# Designing a minibinder for a Pseudomonas GntR protein

The target is a GntR C-terminal domain-containing protein from unclassified Pseudomonas.

Target sequence: MAAPDLEQTRQILHARRLTEITLVRLACQQPRRQLQPLRELIAQEREAIARDQRGPAIRLSGEFHLQLAEIAGNGPLAQFLGSLVPLTSLAIAQFEGQARNYCSWQEHSKIIDALQEADAEKAETLMNQHLAHLEQRLLGGL

Starting binder: MTEEERYKYAMELLEKAGADYDQSMKVIELMKKFPPRPGQDFKDYAELFIEVALDFVIYEEEKAKKKLKNN

Predicted structure:
Amino acid sequence: MAAPDLEQTRQILHARRLTEITLVRLACQQPRRQLQPLRELIAQEREAIARDQRGPAIRLSGEFHLQLAEIAGNGPLAQFLGSLVPLTSLAIAQFEGQARNYCSWQEHSKIIDALQEADAEKAETLMNQHLAHLEQRLLGGL
Amino acid sequence: MTEEERYKYAMELLEKAGADYDQSMKVIELMKKFPPRPGQDFKDYAELFIEVALDFVIYEEEKAKKKLKNN
Repeated sequence: MAAPDLEQTRQILHARRLTEITLVRLACQQPRRQLQPLRELIAQEREAIARDQRGPAIRLSGEFHLQLAEIAGNGPLAQFLGSLVPLTSLAIAQFEGQARNYCSWQEHSKIIDALQEADAEKAETLMNQHLAHLEQRLLGGL
Repeated sequence: MTEEERYKYAMELLEKAGADYDQSMKVIELMKKFPPRPGQDFKDYAELFIEVALDFVIYEEEKAKKKLKNN
């Protein structure tokens, strides 16, 4: 029974970072970008957390990234990200156990604000910071 | 906990969550792919992981049903 492959996890997070930095920039370039679906996902995540429904909260947090990819409008990149996000959501569940710290909706809200302003550099910085925090959650407790 | 005790505990959690047999086996397979980390308490791991994994299994089933209805 082998421990989870730490190198594979690190590579998945790196692939997400490269992909999602590109996707937030593309999303800022969409003049008809619909941000309400992202805001709704944040509201649903907050409700799930308030009801102590950790499974839905983790899934909804991942759905934010997939919906953002849809807004960005590049189908191949969205499909690629769709293969990675569920793996990291399951890794969060694997690692966290009884611990709980949900900062993701707050960080997601700041990303939405940058998308609203079409501020690609800010959106990229915020997404990169968000994914660095996720990496610390998954790998930094060793 | 022994492997048998771990399996029994996981199945008890799945039964309490209302999972059917097919859903339960899918969750068990995910637990094999994402086992508890060294030193992690199995019950703590299982309580959260099963909730998340079962939610994904159910969500994918509902997504597949909606796709069939819309086609």

All structures and binding effects described here are computed, and none is measured.

## Helix 3 and the region around the loop

Problem: Binder Phe56, in helix 3, rests against target Arg59, Pro86 and Ser89, while binder Lys32, in helix 2, has no lasting target contact. Does the Lys32Tyr+Phe56Met variant enhance binding?

Solution: Yes, it enhances predicted binding, and both changes carry forward. Met56 touches target Pro86 and Leu90, while Tyr32 stays off the target. Flexible methionine may fit this nonpolar patch better than a rigid ring, but neither change is tested alone.

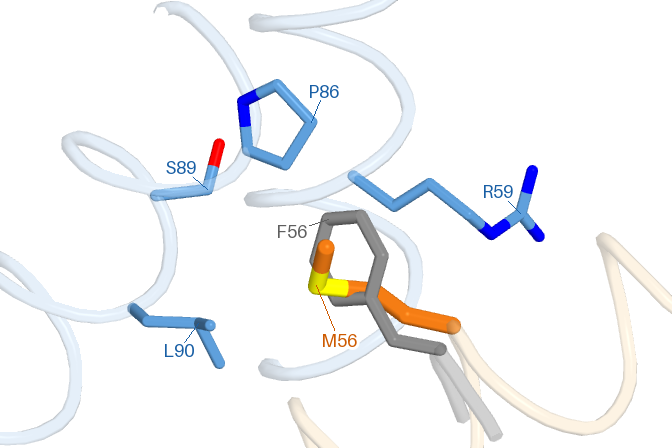
Phe56Met beside target Arg59, Pro86, Ser89 and Leu90, with the old side chain gray, the new one orange and target residues blue. Here and below, any dashes link polar atoms that lie close in one sampled model; the text follows the consensus of the predictions, so the two can differ.

Problem: In binder helix 3, Phe49 lies against target Leu90, Ala93 and Gln94, and Glu51 hydrogen-bonds to the backbone of target Arg54 and Gly55. Evaluate the effect of Phe49Arg+Glu51Pro on affinity.

Solution: Predicted affinity decreases sharply, and the binder cannot be placed reliably on the target. Both changes are plausible causes: arginine brings charge to a largely nonpolar patch, while proline removes the hydrogen-bonding carboxylate and tends to disrupt helices.

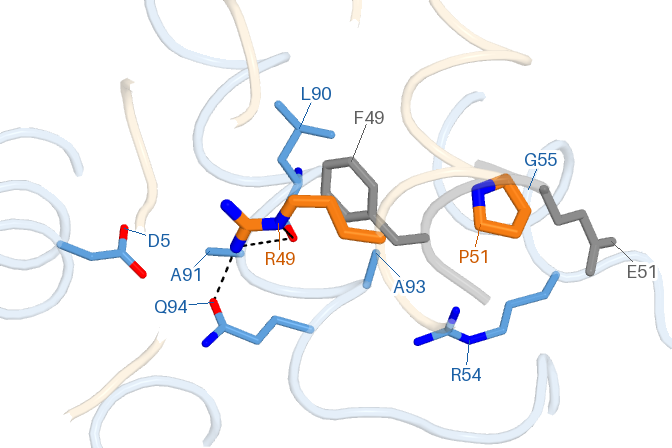
Phe49Arg+Glu51Pro with target Arg54, Gly55, Leu90, Ala93 and Gln94.

Problem: Binder Lys33, in helix 2, shares a backbone-to-backbone hydrogen bond with target Ala3. May I ask whether Lys33Arg is bad news for binding?

Solution: The prediction is neither good nor bad, and the change is not kept. Arg33 touches target Met1, and binder Glu51 gains a salt bridge to target Arg54. Exchanging one long, positive side chain for another seems to matter little here.

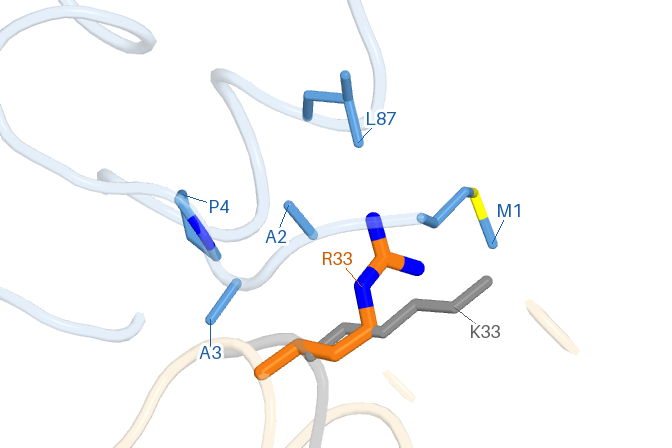
Lys33Arg near target Met1, Ala2, Ala3 and Pro4.

Problem: Phe34, in the binder's loop, touches target Pro4, Leu90 and Gln94, and binder Phe49 covers target Leu90, Ala93 and Gln94. Is Phe34Tyr+Phe49Thr a gain, a loss or a wash?

Solution: A large predicted loss, with no dependable bound structure. The two phenylalanines appear to form a hydrophobic cluster around target Leu90. Small threonine could leave a gap in it, and tyrosine's hydroxyl could be costly to bury.

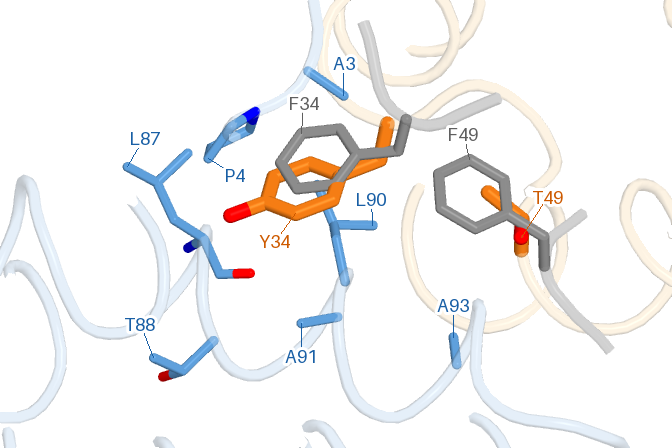
Phe34Tyr+Phe49Thr with target Pro4, Leu87, Leu90 and Ala93.

## The loop and the middle of helix 3

Problem: Binder Arg37, in the loop, leans on target Phe95, and binder Glu51 hydrogen-bonds to the backbone of target Arg54 and Gly55. Does the binder bind better with Arg37Gln+Glu51Lys?

Solution: No, it is predicted to bind much worse. Gln37 still reaches target Phe95, but Lys51 has no stable contact. The charge reversal is the likelier cause, since lysine cannot accept hydrogen bonds from backbone NH groups and may be repelled by target Arg54.

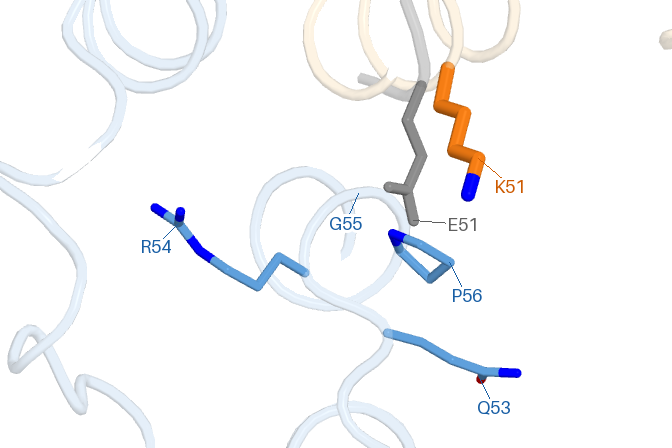
Glu51Lys beside target Gln53, Arg54, Gly55 and Pro56.

Problem: Binder Asp55, in helix 3, touches target Gly55 and Pro56 and forms a salt bridge with target Arg59. Binder Phe34 meets target Pro4, Leu90 and Gln94. Quick question: does Phe34Met+Asp55Val improve binding?

Solution: No, computed binding is far worse, and the binder's placement becomes uncertain. Valine cannot form the salt bridge and methionine lacks the ring's broad face, so either change could be responsible.

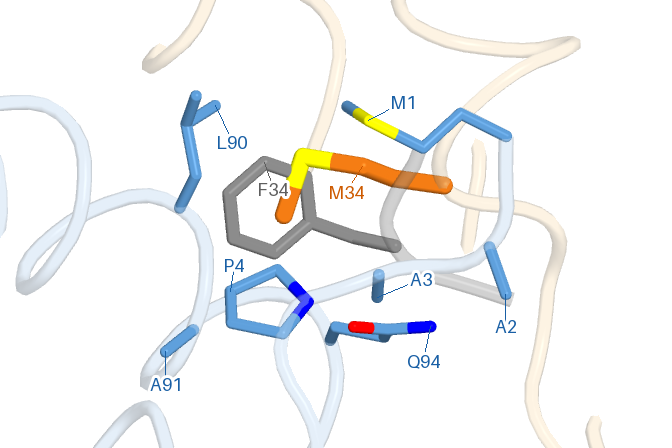
Phe34Met with target Ala3, Pro4, Leu90 and Gln94.

Problem: Binder Val52, in helix 3, nestles among target Gly55, Ile58 and Ala93, and binder Phe49 contacts target Leu90, Ala93 and Gln94. Does the Phe49Arg+Val52Met variant enhance binding?

Solution: No, it greatly reduces predicted binding, and no convincing complex emerges. This is another setback involving Arg49, which suggests that charge is unwelcome there, although methionine may also be too long for valine's niche.

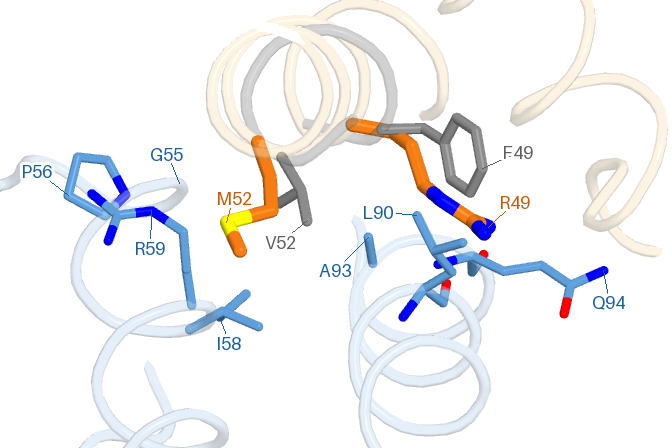
Phe49Arg+Val52Met laid onto the earlier design's pose, with target Gly55, Ile58, Leu90, Ala93 and Gln94.

Problem: The best design so far still sets Phe34 against target Pro4, Leu90 and Gln94, and pairs its Asp55 with target Arg59. Evaluate the effect of Phe34Ile+Asp55Tyr on affinity.

Solution: Modelled affinity decreases steeply, leaving no trustworthy contacts to inspect. The same ring and the same charge are removed as in Phe34Met+Asp55Val. At least one probably matters a great deal, but these variants cannot tell us which.

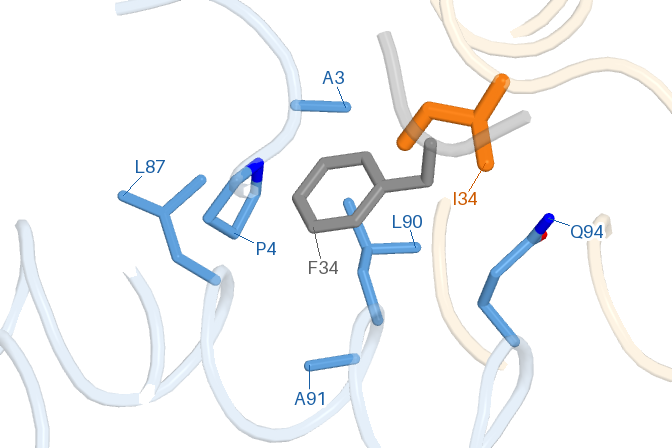
Phe34Ile with target Pro4, Leu87, Leu90 and Gln94.

Problem: Binder Lys33 makes a backbone hydrogen bond with target Ala3, and binder Arg37 touches target Phe95. Would Lys33Met+Arg37Pro be bad news for binding?

Solution: No, the prediction is good news, and both changes join the best design so far. Met33 touches target Ala2, and Pro37 lies against target Gln94 and Phe95, although binder Gln40 loses its hydrogen bond to the backbone of target Gln94. Proline may stiffen the loop in a useful shape, but its contribution cannot be separated from methionine's.

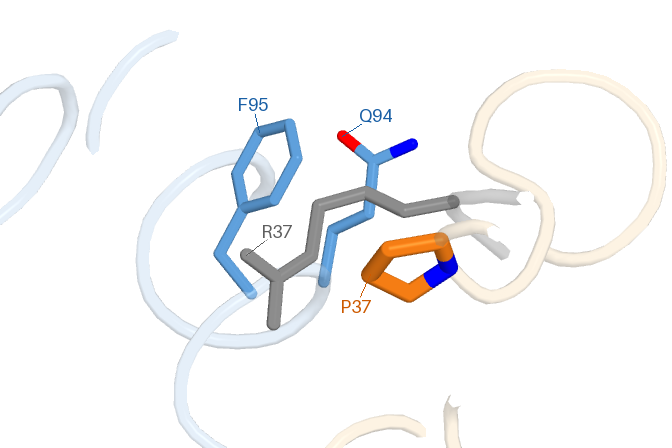
Arg37Pro beside target Gln94 and Phe95.

## The margins of the interface

Problem: Binder Val57, in helix 3, makes no sustained contact with the target. A quick check on Val57Leu: gain, loss or wash?

Solution: A predicted gain, and the change is kept. Leu57 also stays clear of the target, but binder Met56 now reaches target Arg59, and binder Glu60 comes close to the like-charged target Glu63. Direct contacts do not explain the gain. Leucine favors helices more than valine does and may stabilize or subtly reposition helix 3.

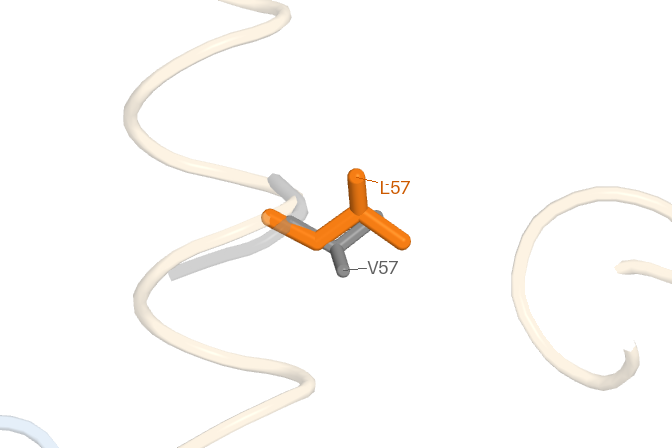
Val57Leu, with no target residue close enough to draw.

Problem: Neither Asp41 in the binder's loop nor Ile50 in its helix 3 consistently touches the target. Does the binder bind better with Asp41Ser+Ile50Val?

Solution: No, predicted binding is about the same, so neither change is kept. Both new residues remain off the target. Binder Gln40 gains hydrogen bonds to the backbone of target Phe95 and Gly97, and binder Met33 regains contact with target Ala2. Extra contacts in a model need not mean a better design.

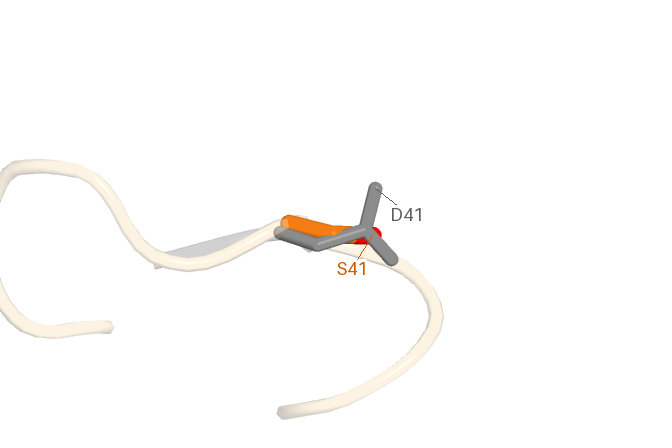
Asp41Ser, with no target residue within drawing range.

Problem: Binder Lys43, in helix 3, and Lys69, near the binder's C-terminus, have no regular target partners. Does Lys43Glu+Lys69Leu make binding better?

Solution: No, computed binding stays about the same, and the lysines remain. Neither replacement engages the target, which probably explains why the shift in charge is tolerated.

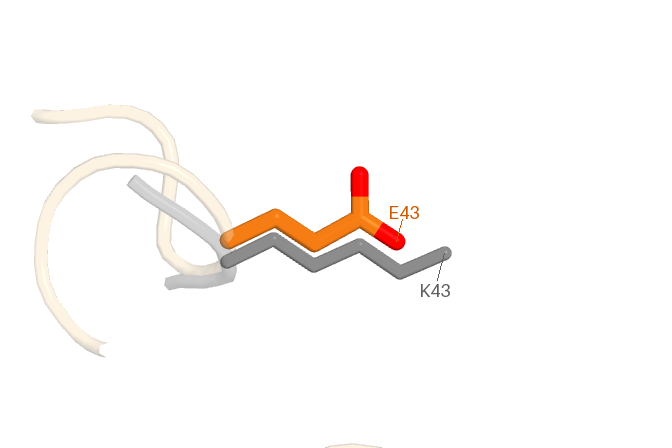
Lys43Glu, with no target residue near enough to show.

## The contact face of helix 3 and its surroundings

Problem: Binder Glu51 hydrogen-bonds to the backbone of target Arg54 and Gly55. Farther along helix 3, binder Tyr59 rests on target Arg59 and Glu63. Does the Glu51Arg+Tyr59Phe variant enhance binding?

Solution: No, it strongly reduces predicted binding. Phe59 keeps tyrosine's partners, whereas Arg51 touches target Gly55 and Pro56 without the hydrogen bonds. Binder Leu48 trades target Gly97 for Ile58, and binder Asp44 and Asp55 lose packing against target Gln98 and Gly55, respectively. As with Lys51, replacing the carboxylate with a positive group is the likely problem, though neither variant isolates it.

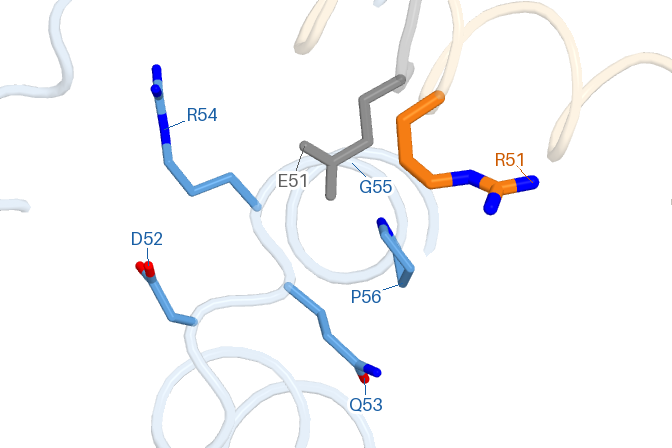
Glu51Arg near target Gln53, Arg54, Gly55 and Pro56.

Problem: Binder Met11, in helix 1, has no persistent target contact. Evaluate the effect of Met11Leu on affinity.

Solution: There is no discernible effect on predicted affinity, and Met11 stays. Leucine does not engage the target either, and it presumably serves the fold about equally well.

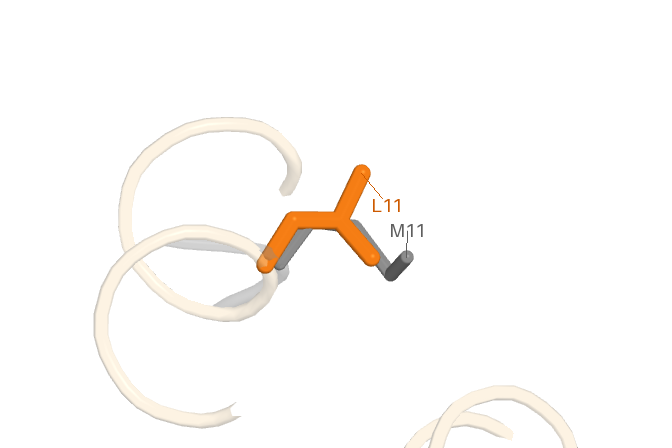
Met11Leu, with no target residue close enough to appear.

Problem: Binder Phe42, in helix 3, and binder Lys69, in the tail, both lack stable target contacts. Is Phe42Tyr+Lys69Leu bad news for binding?

Solution: It is neither good nor bad in the prediction, and it is not carried forward. Both new residues stay off the target. Leu69 has now appeared in two neutral variants, suggesting a tolerant position.

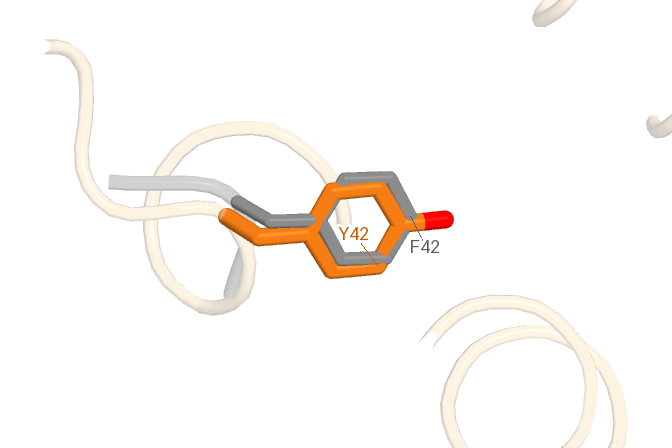
Phe42Tyr, with the target too distant to draw.

Problem: In the best design so far, Met33 only grazes target Met1 and Ala3, while binder Tyr45, in helix 3, lies against target Gln94. Is Met33Ile+Tyr45Trp a gain, a loss or a wash?

Solution: A large computed loss. Ile33 brushes target Ala3, and Trp45 keeps contact with target Gln94 and adds a hydrogen bond to its backbone. Binder Leu48 loses touch with target Glu96. These small shifts hardly explain the drop. Tryptophan's bulk might displace helix 3, or branched isoleucine might suit helix 2 poorly.

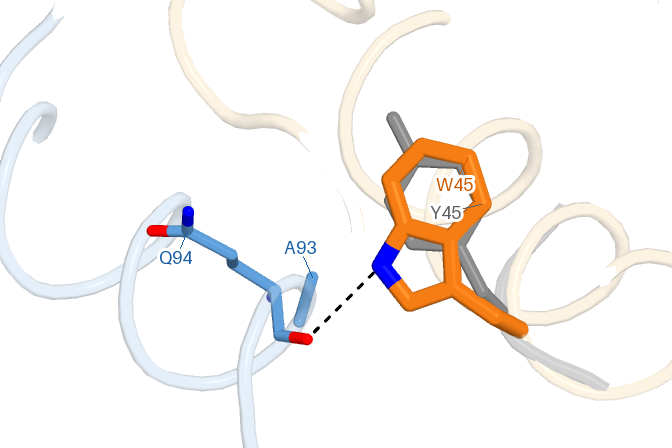
Tyr45Trp beside target Ala93 and Gln94.

Problem: Binder Leu48, in helix 3, reaches target Arg54, Ala93, Glu96 and Gly97. Does the binder bind better with Leu48Val?

Solution: No, it is expected to bind worse, so Leu48 stays. Val48 reaches only target Arg54 and Glu96, and binder Asp44 loses its hydrogen bond and packing with target Gln98. New contacts from binder Met33 to target Ala2 and Ala3, and from binder Phe34 to target Ala91, do not compensate. Valine is probably too short to fill the site.

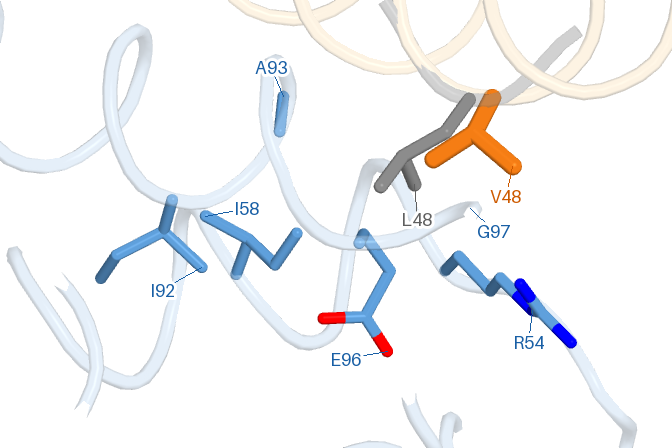
Leu48Val with target Arg54, Ala93, Glu96 and Gly97.

## The interface as a whole

The best design overall carries Lys32Tyr+Lys33Met+Arg37Pro+Phe56Met+Val57Leu. It is predicted to bind far better than the starting design, and its interface is modelled with confidence.

Final sequence: MTEEERYKYAMELLEKAGADYDQSMKVIELMYMFPPPPGQDFKDYAELFIEVALDMLIYEEEKAKKKLKNN

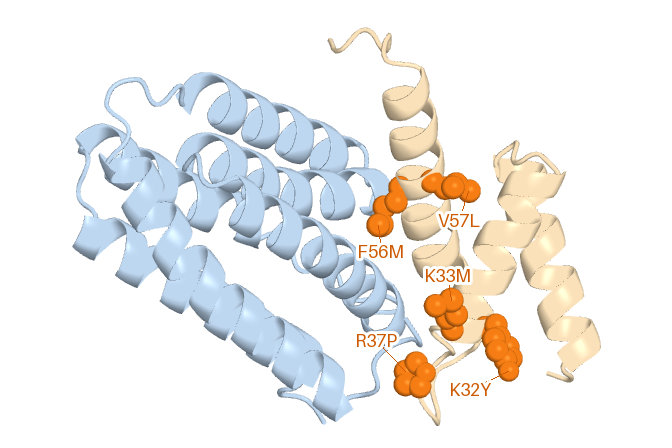
The whole final complex, with the target pale blue, the binder pale orange and the side chains that differ from the start as orange spheres.

The predictions favor a hydrophobic center covering target Leu90, Ala93 and Gln94. The binder supplies it with aromatic rings at Phe34 and Phe49, leucine's reach at 48 and a compact Val52, with Tyr45 alongside. Met56 extends this surface toward target Pro86, and binder Pro37 meets target Gln94 and Phe95. Away from the contact face, leucine is preferred to valine at binder position 57.

The predictions also favor acidic side chains beside this center: binder Glu51 for the backbone of target Arg54 and Gly55, and binder Asp55 for a salt bridge with target Arg59.

They argue against shortening binder Leu48 to valine. Less certainly, because these changes come in pairs, they disfavor arginine or threonine at binder position 49, positive charge or proline at 51, larger side chains at 45 and 52, and giving up Phe34 together with Asp55.